# Nanobody design against a DUF2461 domain-containing protein

The target was a DUF2461 domain-containing protein from Bacteroidales.

Target sequence: MKEIIDFFTELAKHNEKTWFDAHKAEYKTVKAQFDAFALEFMKGVEEFDPRVQGLGVNDITYRIYRDLRFTLDKSPYKTWHGVYVCPKGKKSGMSGYYIHFEPATDTYFLCAGLYNPEKDVVKSIREEIMCNGDKVVEALSLCEDFQLPWDKALKKIPAGFSATDKYSDYYRLRSFEIYKPVKKRDVLKKDFLKNALADFRRTYEYNEILNRCYDYAND

Starting nanobody (VHH), numbered sequentially rather than by an antibody scheme: DVQLVESGGGLVNPGGSLRLSCAASGRISNNYIMGWFRQAPGKEREFVVAIDPNGDTYDAVSLEGRFTISRDNAKNTVYLQINSLRPEDTAVYYCASAPGIFEFLLSSGDAYAYWGQGTLVTVSS

Structure prediction before any mutation:
């Protein structure tokens, strides 16, 4: 992980084609290391989430190099990298498991759940809260160190849902991702992936509820 | 399948304004993230603006607020209003879409599942 972080740190300082071309061999080594990490993460998720199957590295990682080839000159490269393991791949819109690495801003985090889901999925999730709210809150209790996006929630209960319901505050959520910040020093440890997988395993029940809601809304 | 069709490009004078449209198939314009990207000749494709299903908008800071996204849910269409046009705004403008994208991925084109063919905007003196 150190070599990956160091490369993106230097790329952020020298984000231009001439520097990148001069360091292409280093990038290829770093890319191979990151792809190996991503596949190991995916395999770890497969052990606890049966919806995650049949994915390859291109379904869970983001390009840095190929998208940038259309520029002739000084276009910036991505200074962050991420791995997104979710059913049917990174573009599916399903609930999944994401690790973020952004050395330039000292930003690393774990994320699970659904970010800005489509309106029919939001409605399905609200109906699940209405009908089975105890189970939703129980799933979240397993991963209390992950934080819901309450700062972006509606100020009032949305139309069609009762303010007198037991979990009525949850109807105000517009996005259903959960975040856990991690420190650079923990990312650099040999057991980082093991600890991240243990954390993500605790999010499984929440992810599964969201994916059932996704399935219902898209059925 | 999702289909996106841009329109409204053309030749305009500096200082003018232009409104681009992106007609989307199905229910994606108000249910998905919708974004605009552009690619000038010889340059990298760049993020312009996006709108999420909740109606919140996200702008490229470097474009100084001259670009505004809006949507018409009844027509399943998003718009890009370009004001105070400059020669450096000359580019092919692309509409893009995906179900749910993390906010930090909104400027990354490879996070978007669906793309239009583009519409050319030319700003001349």
């Amino acid at each position: 992980m150190k070599e990956i972080i160091d490369f993106f740190t230097e790329l952020a300082k020298h984000n231009e084609k001439t520097w990148f071309d001069a360091h292409k061999a280093e990038y290829k080594t770093v890319k191979a290391q990151f792809d190996a990490f991503a596949l190991e993460f995916m395999k770890g998720v497969e052990e606890f989430d049966p919806r995650v199957q049949g994915l390859g590295v291109n379904d869970i990682t983001y390009r840095i190099y190929r998208d940038l080839r259309f520029t002739l000159d000084k276009s910036p490269y991505k200074t962050w990298h991420g791995v997104y393991v979710c059913p049917k791949g990174k573009k599916s819109g399903m609930s999944g498991y994401y690790i973020h690495f952004e050395p330039a801003t000292d930003t690393y985090f774990l994320c699970a759940g659904l970010y800005n889901p489509e309106k029919d999925v939001v409605k399905s999730i609200r109906e699940e809260i209405m009908c089975n709210g105890d189970k939703v809150v129980e799933a979240l209790s397993l991963c209390e160190d992950f934080q819901l996006p309450w700062d972006k929630a509606l100020k009032k209960i949305p139309a069609g849902f009762s303010a007198t319901d037991k979990y009525s505050d949850y109807y105000r959520l517009r996005s259903f991702e959960i975040y856990k910040p991690v420190k650079k020093r923990d990312v650099l440890k040999k057991d980082f992936l093991k600890n991240a997988l243990a954390d993500f395993r605790r999010t499984y029940e929440y992810n599964e509820i969201l994916n059932r809601c996704y399935d219902y809304a898209n059925d | 399948d999702v289909q996106l069709v841009e329109s409204g490009g053309g030749l305009v004078n500096p200082g003018g304004s232009l409104r681009l449209s992106c007609a989307a198939s199905g229910r994606i314009s108000n249910n998905y993230i919708m974004g605009w990207f552009r690619q000038a000749p010889g340059k990298e494709r760049e993020f312009v603006v996006a709108i999420d299903p909740n109606g919140d908008t996200y702008d490229a800071v470097s474009l100084e607020g001259r670009f505004t996204i809006s949507r018409d849910n009844a027509k399943n269409t998003v718009y890009l209003q370009i004001n105070s046009l400059r020669p450096e705004d000359t580019a092919v403008y692309y509409c893009a879409s995906a179900p749910g994208i993390f906010e930090f991925l909104l400027s990354s084109g490879d996070a978007y599942a669906y793309w239009g063919q583009g519409t050319l905007v030319t700003v001349s003196s």

All structures and changes in binding described here were predicted by computer, not measured in the lab.

## The middle of CDR3

The first design changed phenylalanine 102 to proline and serine 108 to aspartate, both in the binder's CDR3, and it ranked better than the starting nanobody. Phe102 had rested against the target's Tyr84, Tyr98, Cys111 and Tyr115, of which the smaller proline kept only Tyr115. At position 108, a hydrogen bond to the target's Lys78 became a salt bridge, although the new carboxylate also lay near the like charge of target Asp67. Elsewhere, the binder's Ile101 gained a backbone hydrogen bond to target Asn116.

A stiffer loop or the new charge pair may have outweighed the lost packing, but this design could not separate the two. It became the parent, the best design so far and the basis for further mutations.

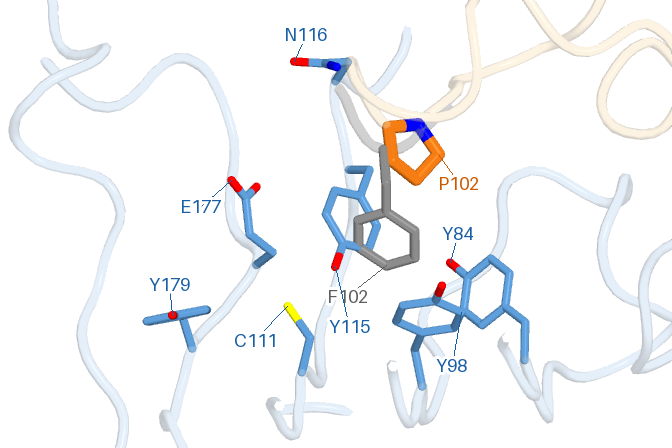
Phenylalanine 102 to proline near target Tyr84, Tyr98, Cys111 and Tyr115, with the old side chain gray, the new one orange and target residues blue. The close-ups each come from a single predicted structure, whose polar contacts are dashed; the text counts only contacts that most of the models share.

When proline 102 was changed to asparagine along with its neighbour, glutamate 103 to glutamine, the modelled interface deteriorated. Asn102 still lay against the target's Tyr115. Glu103, however, had formed a salt bridge with target Lys152 and a hydrogen bond with Asn116, and the neutral glutamine managed only a hydrogen bond to Lys152. The binder's Phe104 also lost contact with target Tyr98. The missing charge, a looser backbone or both could have been responsible, and neither mutation was kept.

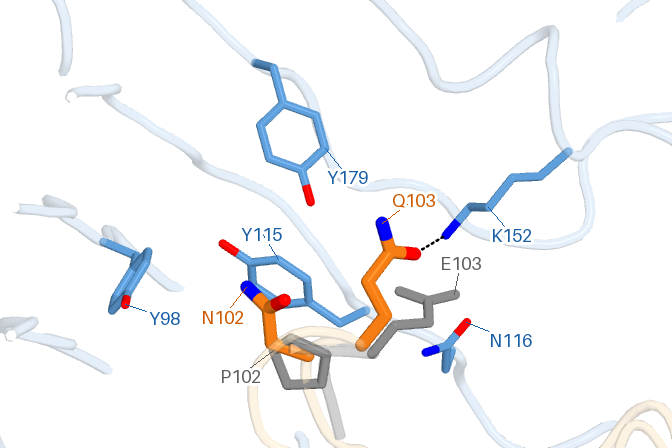
Proline 102 to asparagine and glutamate 103 to glutamine, with target Tyr98, Tyr115, Asn116 and Lys152.

## CDR2 and the second half of CDR3

A design combining proline 53 to glutamate in CDR2 with alanine 111 to tryptophan in CDR3 ranked far worse. In the parent, Pro53 only grazed the target's Lys119, and Ala111 was similarly marginal at its Lys91. The mutant could not be placed reliably on the target, so there were no new contacts to interpret. Tryptophan may have been too bulky, or CDR2 may have needed the proline for its shape. The parent was retained.

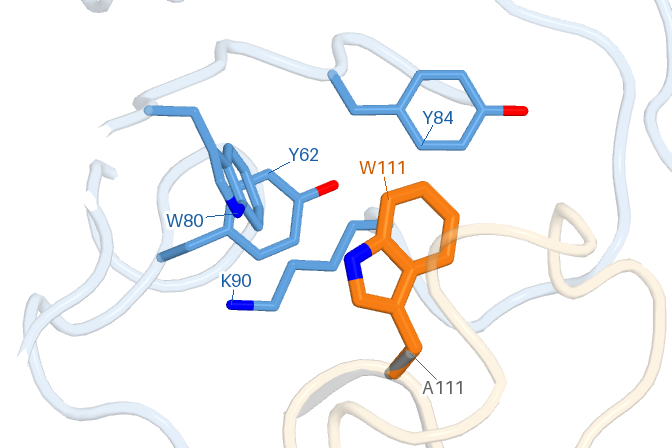
Alanine 111 to tryptophan, with target Tyr62, Trp80, Tyr84 and Lys90.

Changing tyrosine 112 to asparagine, near the end of CDR3, made the modelled interface deteriorate sharply. Tyr112 had hydrogen-bonded to the target's Lys91 through its backbone, which asparagine could in principle also do, yet the prediction gave no dependable binding position. That contact therefore did not explain the loss. One possibility is that the aromatic ring supported the fold of CDR3 within the nanobody. Tyrosine stayed.

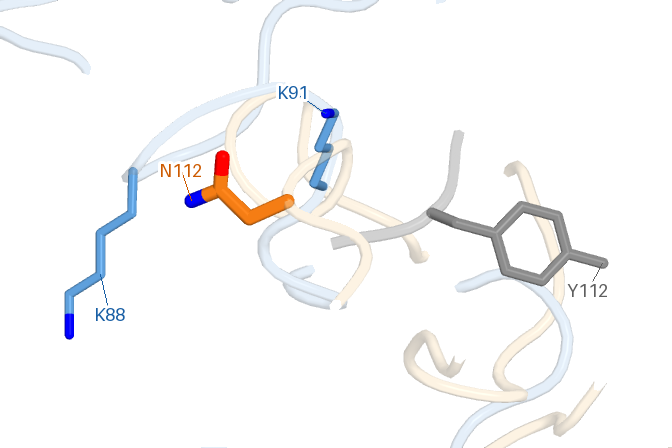
Tyrosine 112 to asparagine, overlaid on the parent's pose beside target Lys88 and Lys91.

Phenylalanine 104 to glycine, in the centre of CDR3, ranked far worse than the parent and was dropped. The ring had sat against Tyr98 and His100, both strand residues of the target, and without it the nanobody's placement became uncertain. Glycine both removes the side chain and frees the backbone, so it probably cost the loop an anchor as well as some order.

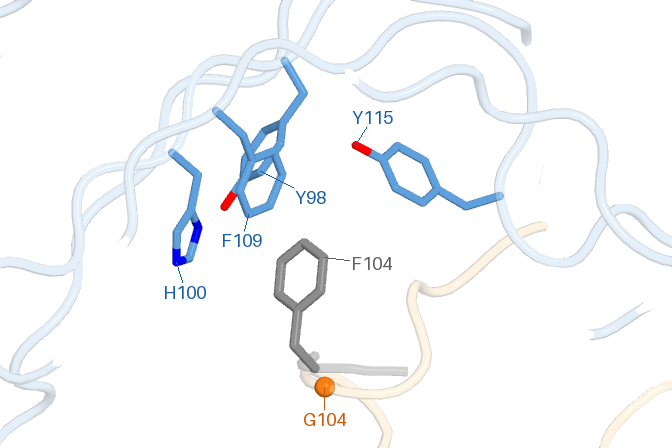
Phenylalanine 104 to glycine, with target Tyr98, His100, Phe109 and Tyr115.

## The start of CDR3, and CDR1

With the mutation of proline 99 to arginine, at the start of CDR3, the modelled interface improved. Proline had simply leaned on the target's Gly93. The long arginine side chain formed a salt bridge with target Glu118, hydrogen-bonded to the helix residues Tyr214 and Asn218, and lay against Tyr214. Its positive, hydrogen-donating tip appeared well matched to a site that combines an acid with polar and aromatic groups. Arg99 was carried into the new parent.

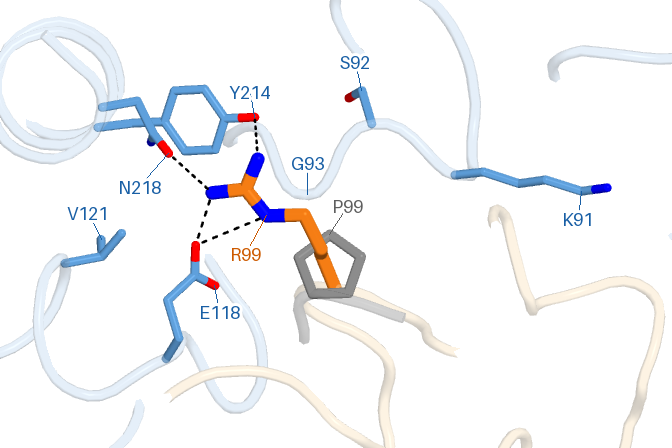
Proline 99 to arginine, with target Gly93, Glu118, Tyr214 and Asn218.

The next design paired arginine 27 to serine in CDR1 with glycine 100 to tryptophan in CDR3, and it ranked far worse. Arg27 had only brushed the target's Asn218, while Gly100 lay just within reach of its Tyr84, Gly93, Tyr115 and Asn116. No trustworthy arrangement of the complex emerged. A glycine so surrounded may leave no room for an indole ring, although a cost from losing Arg27 could not be excluded. Both mutations were discarded.

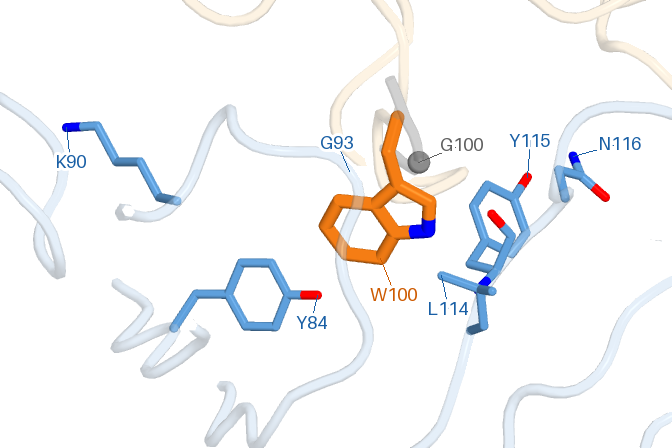
Glycine 100 to tryptophan among target Tyr84, Gly93, Tyr115 and Asn116.

Isoleucine 101 to valine, one position further along CDR3, ranked better. Both residues made the same backbone hydrogen bond to the target's Asn116, and the only other difference was a lost contact between binder Val61 and target Leu72. The contacts thus offered no clear reason for the gain. Valine keeps the branched shape of isoleucine with one carbon fewer, which may have let the loop settle more easily. This design became the parent.

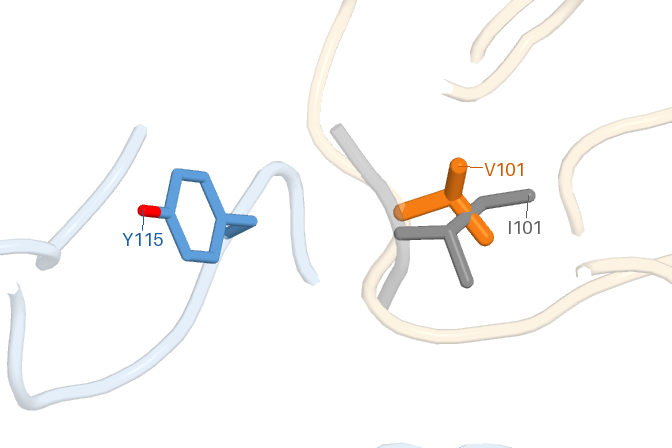
Isoleucine 101 to valine beside target Tyr115.

In CDR1, changing asparagine 30 to serine caused the modelled interface to deteriorate. Asn30 had no consistent partner on the target, and serine only just reached Lys119. The surroundings shifted: binder Asn31 gained a hydrogen bond to the backbone of target Lys119, while binder Pro53 came away from target Pro117 and Glu118, and framework Glu46 from target Leu68. The cost was probably indirect, and Asn30 was kept.

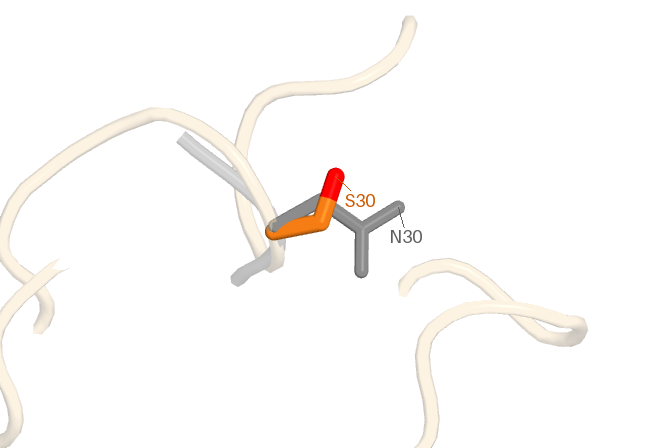
Asparagine 30 to serine, with no target residue close enough to be drawn.

## Central CDR3 and the neighbouring loops

Reverting proline 102 to phenylalanine gave a design that ranked worse. The ring reached the target's Tyr98 and Cys111 as well as Tyr115, but binder Glu103 lost its hydrogen bond to target Asn116, and binder Pro53 left target Pro117. Because Asp108 stayed in place, this comparison showed that proline was favored in its own right, at least in this parent. Its constraint on the backbone plausibly mattered more than extra packing, and Pro102 remained.

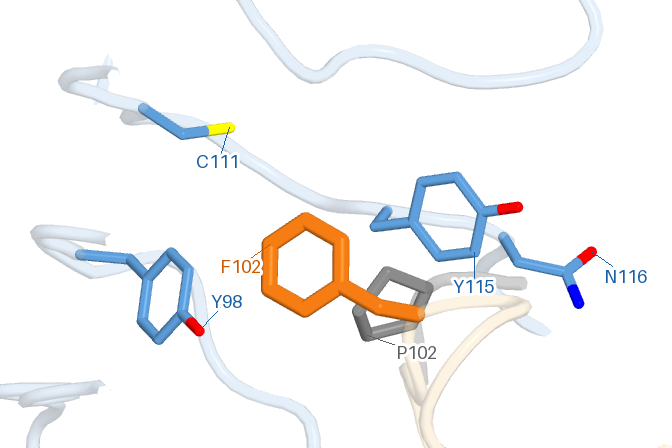
Proline 102 to phenylalanine, with target Tyr98, Cys111, Tyr115 and Asn116.

After leucine 106 was mutated to isoleucine in CDR3, the modelled interface deteriorated. Neither side chain made lasting contact with the target. Even so, binder Pro53 exchanged its packing against target Pro117 and Glu118 for a backbone hydrogen bond to Lys119, and binder Phe104 picked up target Trp80. Branching closer to the backbone may have altered how the loops sat. The parent was unchanged.

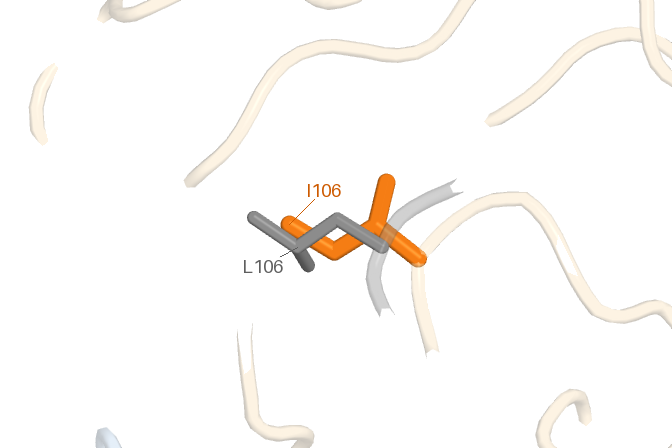
Leucine 106 to isoleucine, with no target residue near enough to appear.

Proline 53 to tyrosine in CDR2, together with glutamate 103 to serine in CDR3, ranked far worse. Tyrosine extended the proline's footprint on target Pro117 and Glu118 to Asn116 and Lys119, with hydrogen bonds to both new partners. Ser103, in contrast, lost the salt bridge to target Lys152 and the hydrogen bond to Asn116. Binder Tyr32 and Asn54 also parted from target Glu118 and Arg174, respectively.

Both designs that removed the charge at 103 fared poorly, suggesting that it mattered, though each carried another mutation. The added contacts of Tyr53 did not save this design, which was set aside.

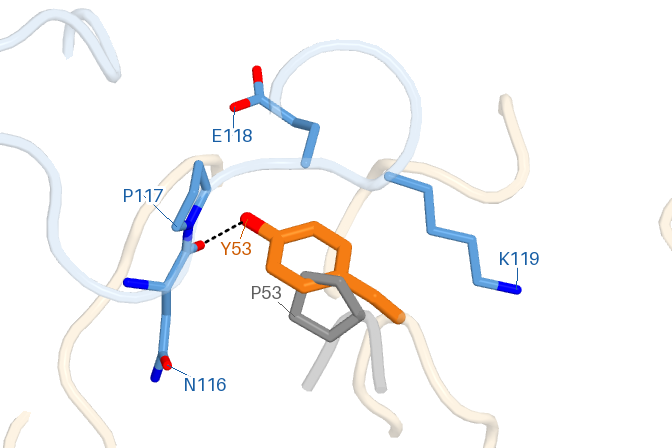
Proline 53 to tyrosine alongside target Asn116, Pro117, Glu118 and Lys119.

Mutating phenylalanine 104 to leucine in CDR3 led to a large deterioration of the modelled interface. Leucine met the target's Trp80 instead of Tyr98 and His100, and the binder's Glu46 and Pro53 lost their packing too. Hydrophobicity alone seemed insufficient here, as a short branched side chain cannot offer the flat face of a ring. The parent kept its phenylalanine.

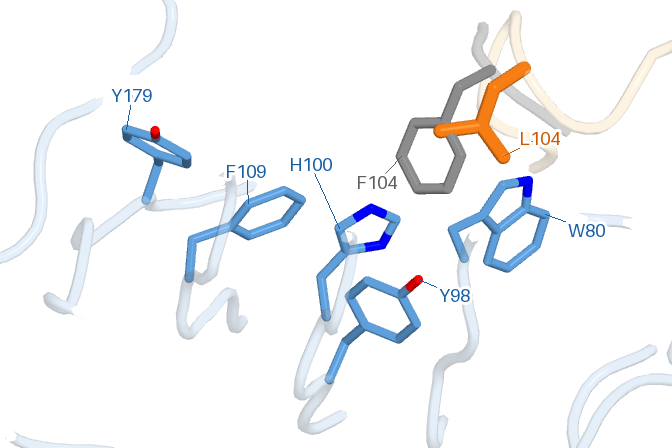
Phenylalanine 104 to leucine, with target Trp80, Tyr98, His100 and Phe109.

A design with arginine 27 to lysine in CDR1 and phenylalanine 104 to methionine in CDR3 ranked worse and was not adopted. Lys27 gave up the arginine's faint contact with target Asn218, while Met104 settled against target Phe109 rather than Tyr98 and His100. The drop was smaller than with glycine or leucine, perhaps because the longer, flexible methionine partly filled the ring's place, although its effect was not isolated from that of Lys27.

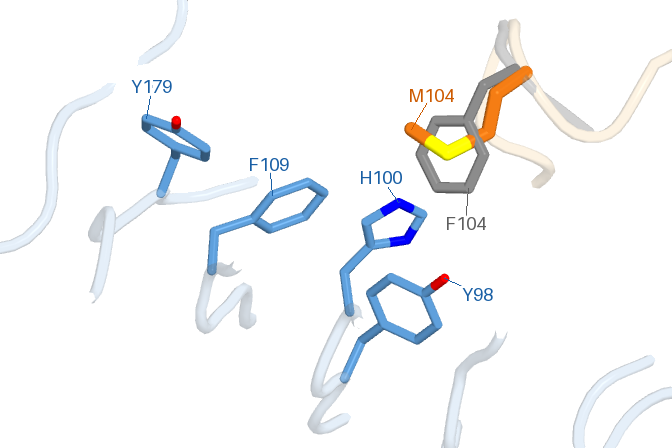
Phenylalanine 104 to methionine, with target Tyr98, His100, Phe109 and Tyr179.

## The C-terminal side of CDR3

Glycine 109 to serine and alanine 113 to tyrosine, made together in CDR3, ranked far worse and were rejected. Locally, little seemed amiss: Ser109 kept the backbone hydrogen bond to the target's Asp67 and added one from its side chain, and Tyr113 lay against target Lys91 as alanine had. However, framework Arg45 lost its salt bridge to Asp67, along with an unfavorable approach to target Arg63, and binder Pro53 slipped off target Pro117. Serine may have competed for Asp67 or strained a turn suited to glycine, or the tyrosine may have crowded the base of the loop.

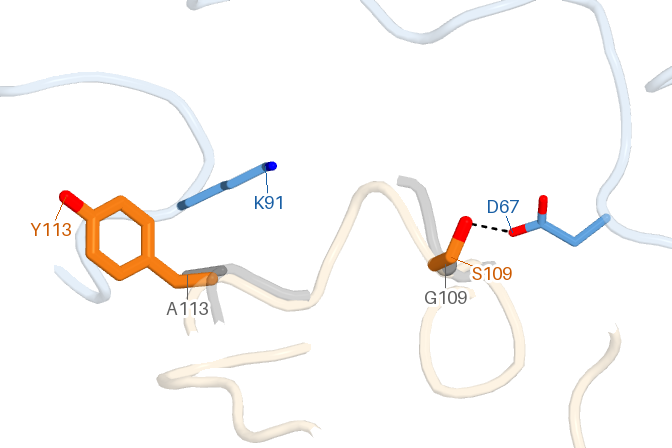
Glycine 109 to serine and alanine 113 to tyrosine, with target Asp67 and Lys91.

## The interface as a whole

The best design carried proline 99 to arginine, isoleucine 101 to valine, phenylalanine 102 to proline and serine 108 to aspartate. It ranked far better than the starting nanobody, and its interface was predicted with moderate confidence.

Final sequence: DVQLVESGGGLVNPGGSLRLSCAASGRISNNYIMGWFRQAPGKEREFVVAIDPNGDTYDAVSLEGRFTISRDNAKNTVYLQINSLRPEDTAVYYCASARGVPEFLLSDGDAYAYWGQGTLVTVSS

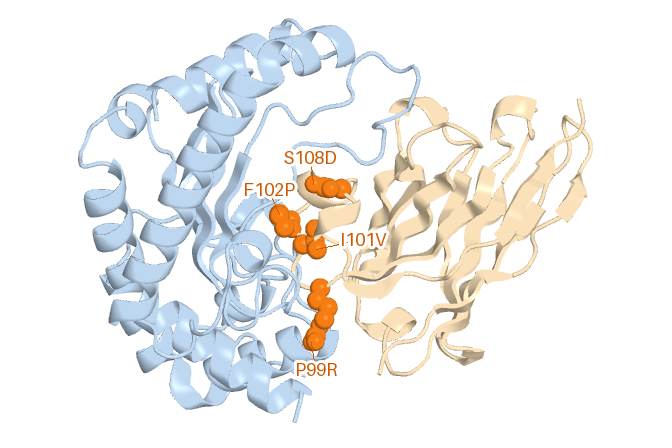
The final complex, with the target pale blue, the binder pale orange and side chains that differ from the start as orange spheres.

The predictions favored an interface carried mainly by CDR3. Single mutations supported arginine at 99, facing the target's Glu118, Tyr214 and Asn218, and phenylalanine at 104, against its Tyr98 and His100. They also favored valine over isoleucine at 101 and proline over phenylalanine at 102. Acidic side chains at 103 and 108, paired with target Lys152 and Lys78, looked useful but were never tested alone. Binder Leu105, against target Tyr62 and Trp80, and binder Asp110, paired with target Lys90, contributed contacts but were not varied.

The predictions also favored keeping Asn30, Leu106 and Tyr112, whose side chains did little directly at the interface, and preserving the fit of Pro53 against target Pro117, which several poorer designs lost. They argued against non-aromatic residues at 104 and, less certainly because the mutations came in pairs, against enlarging the small residues at 100, 109, 111 and 113.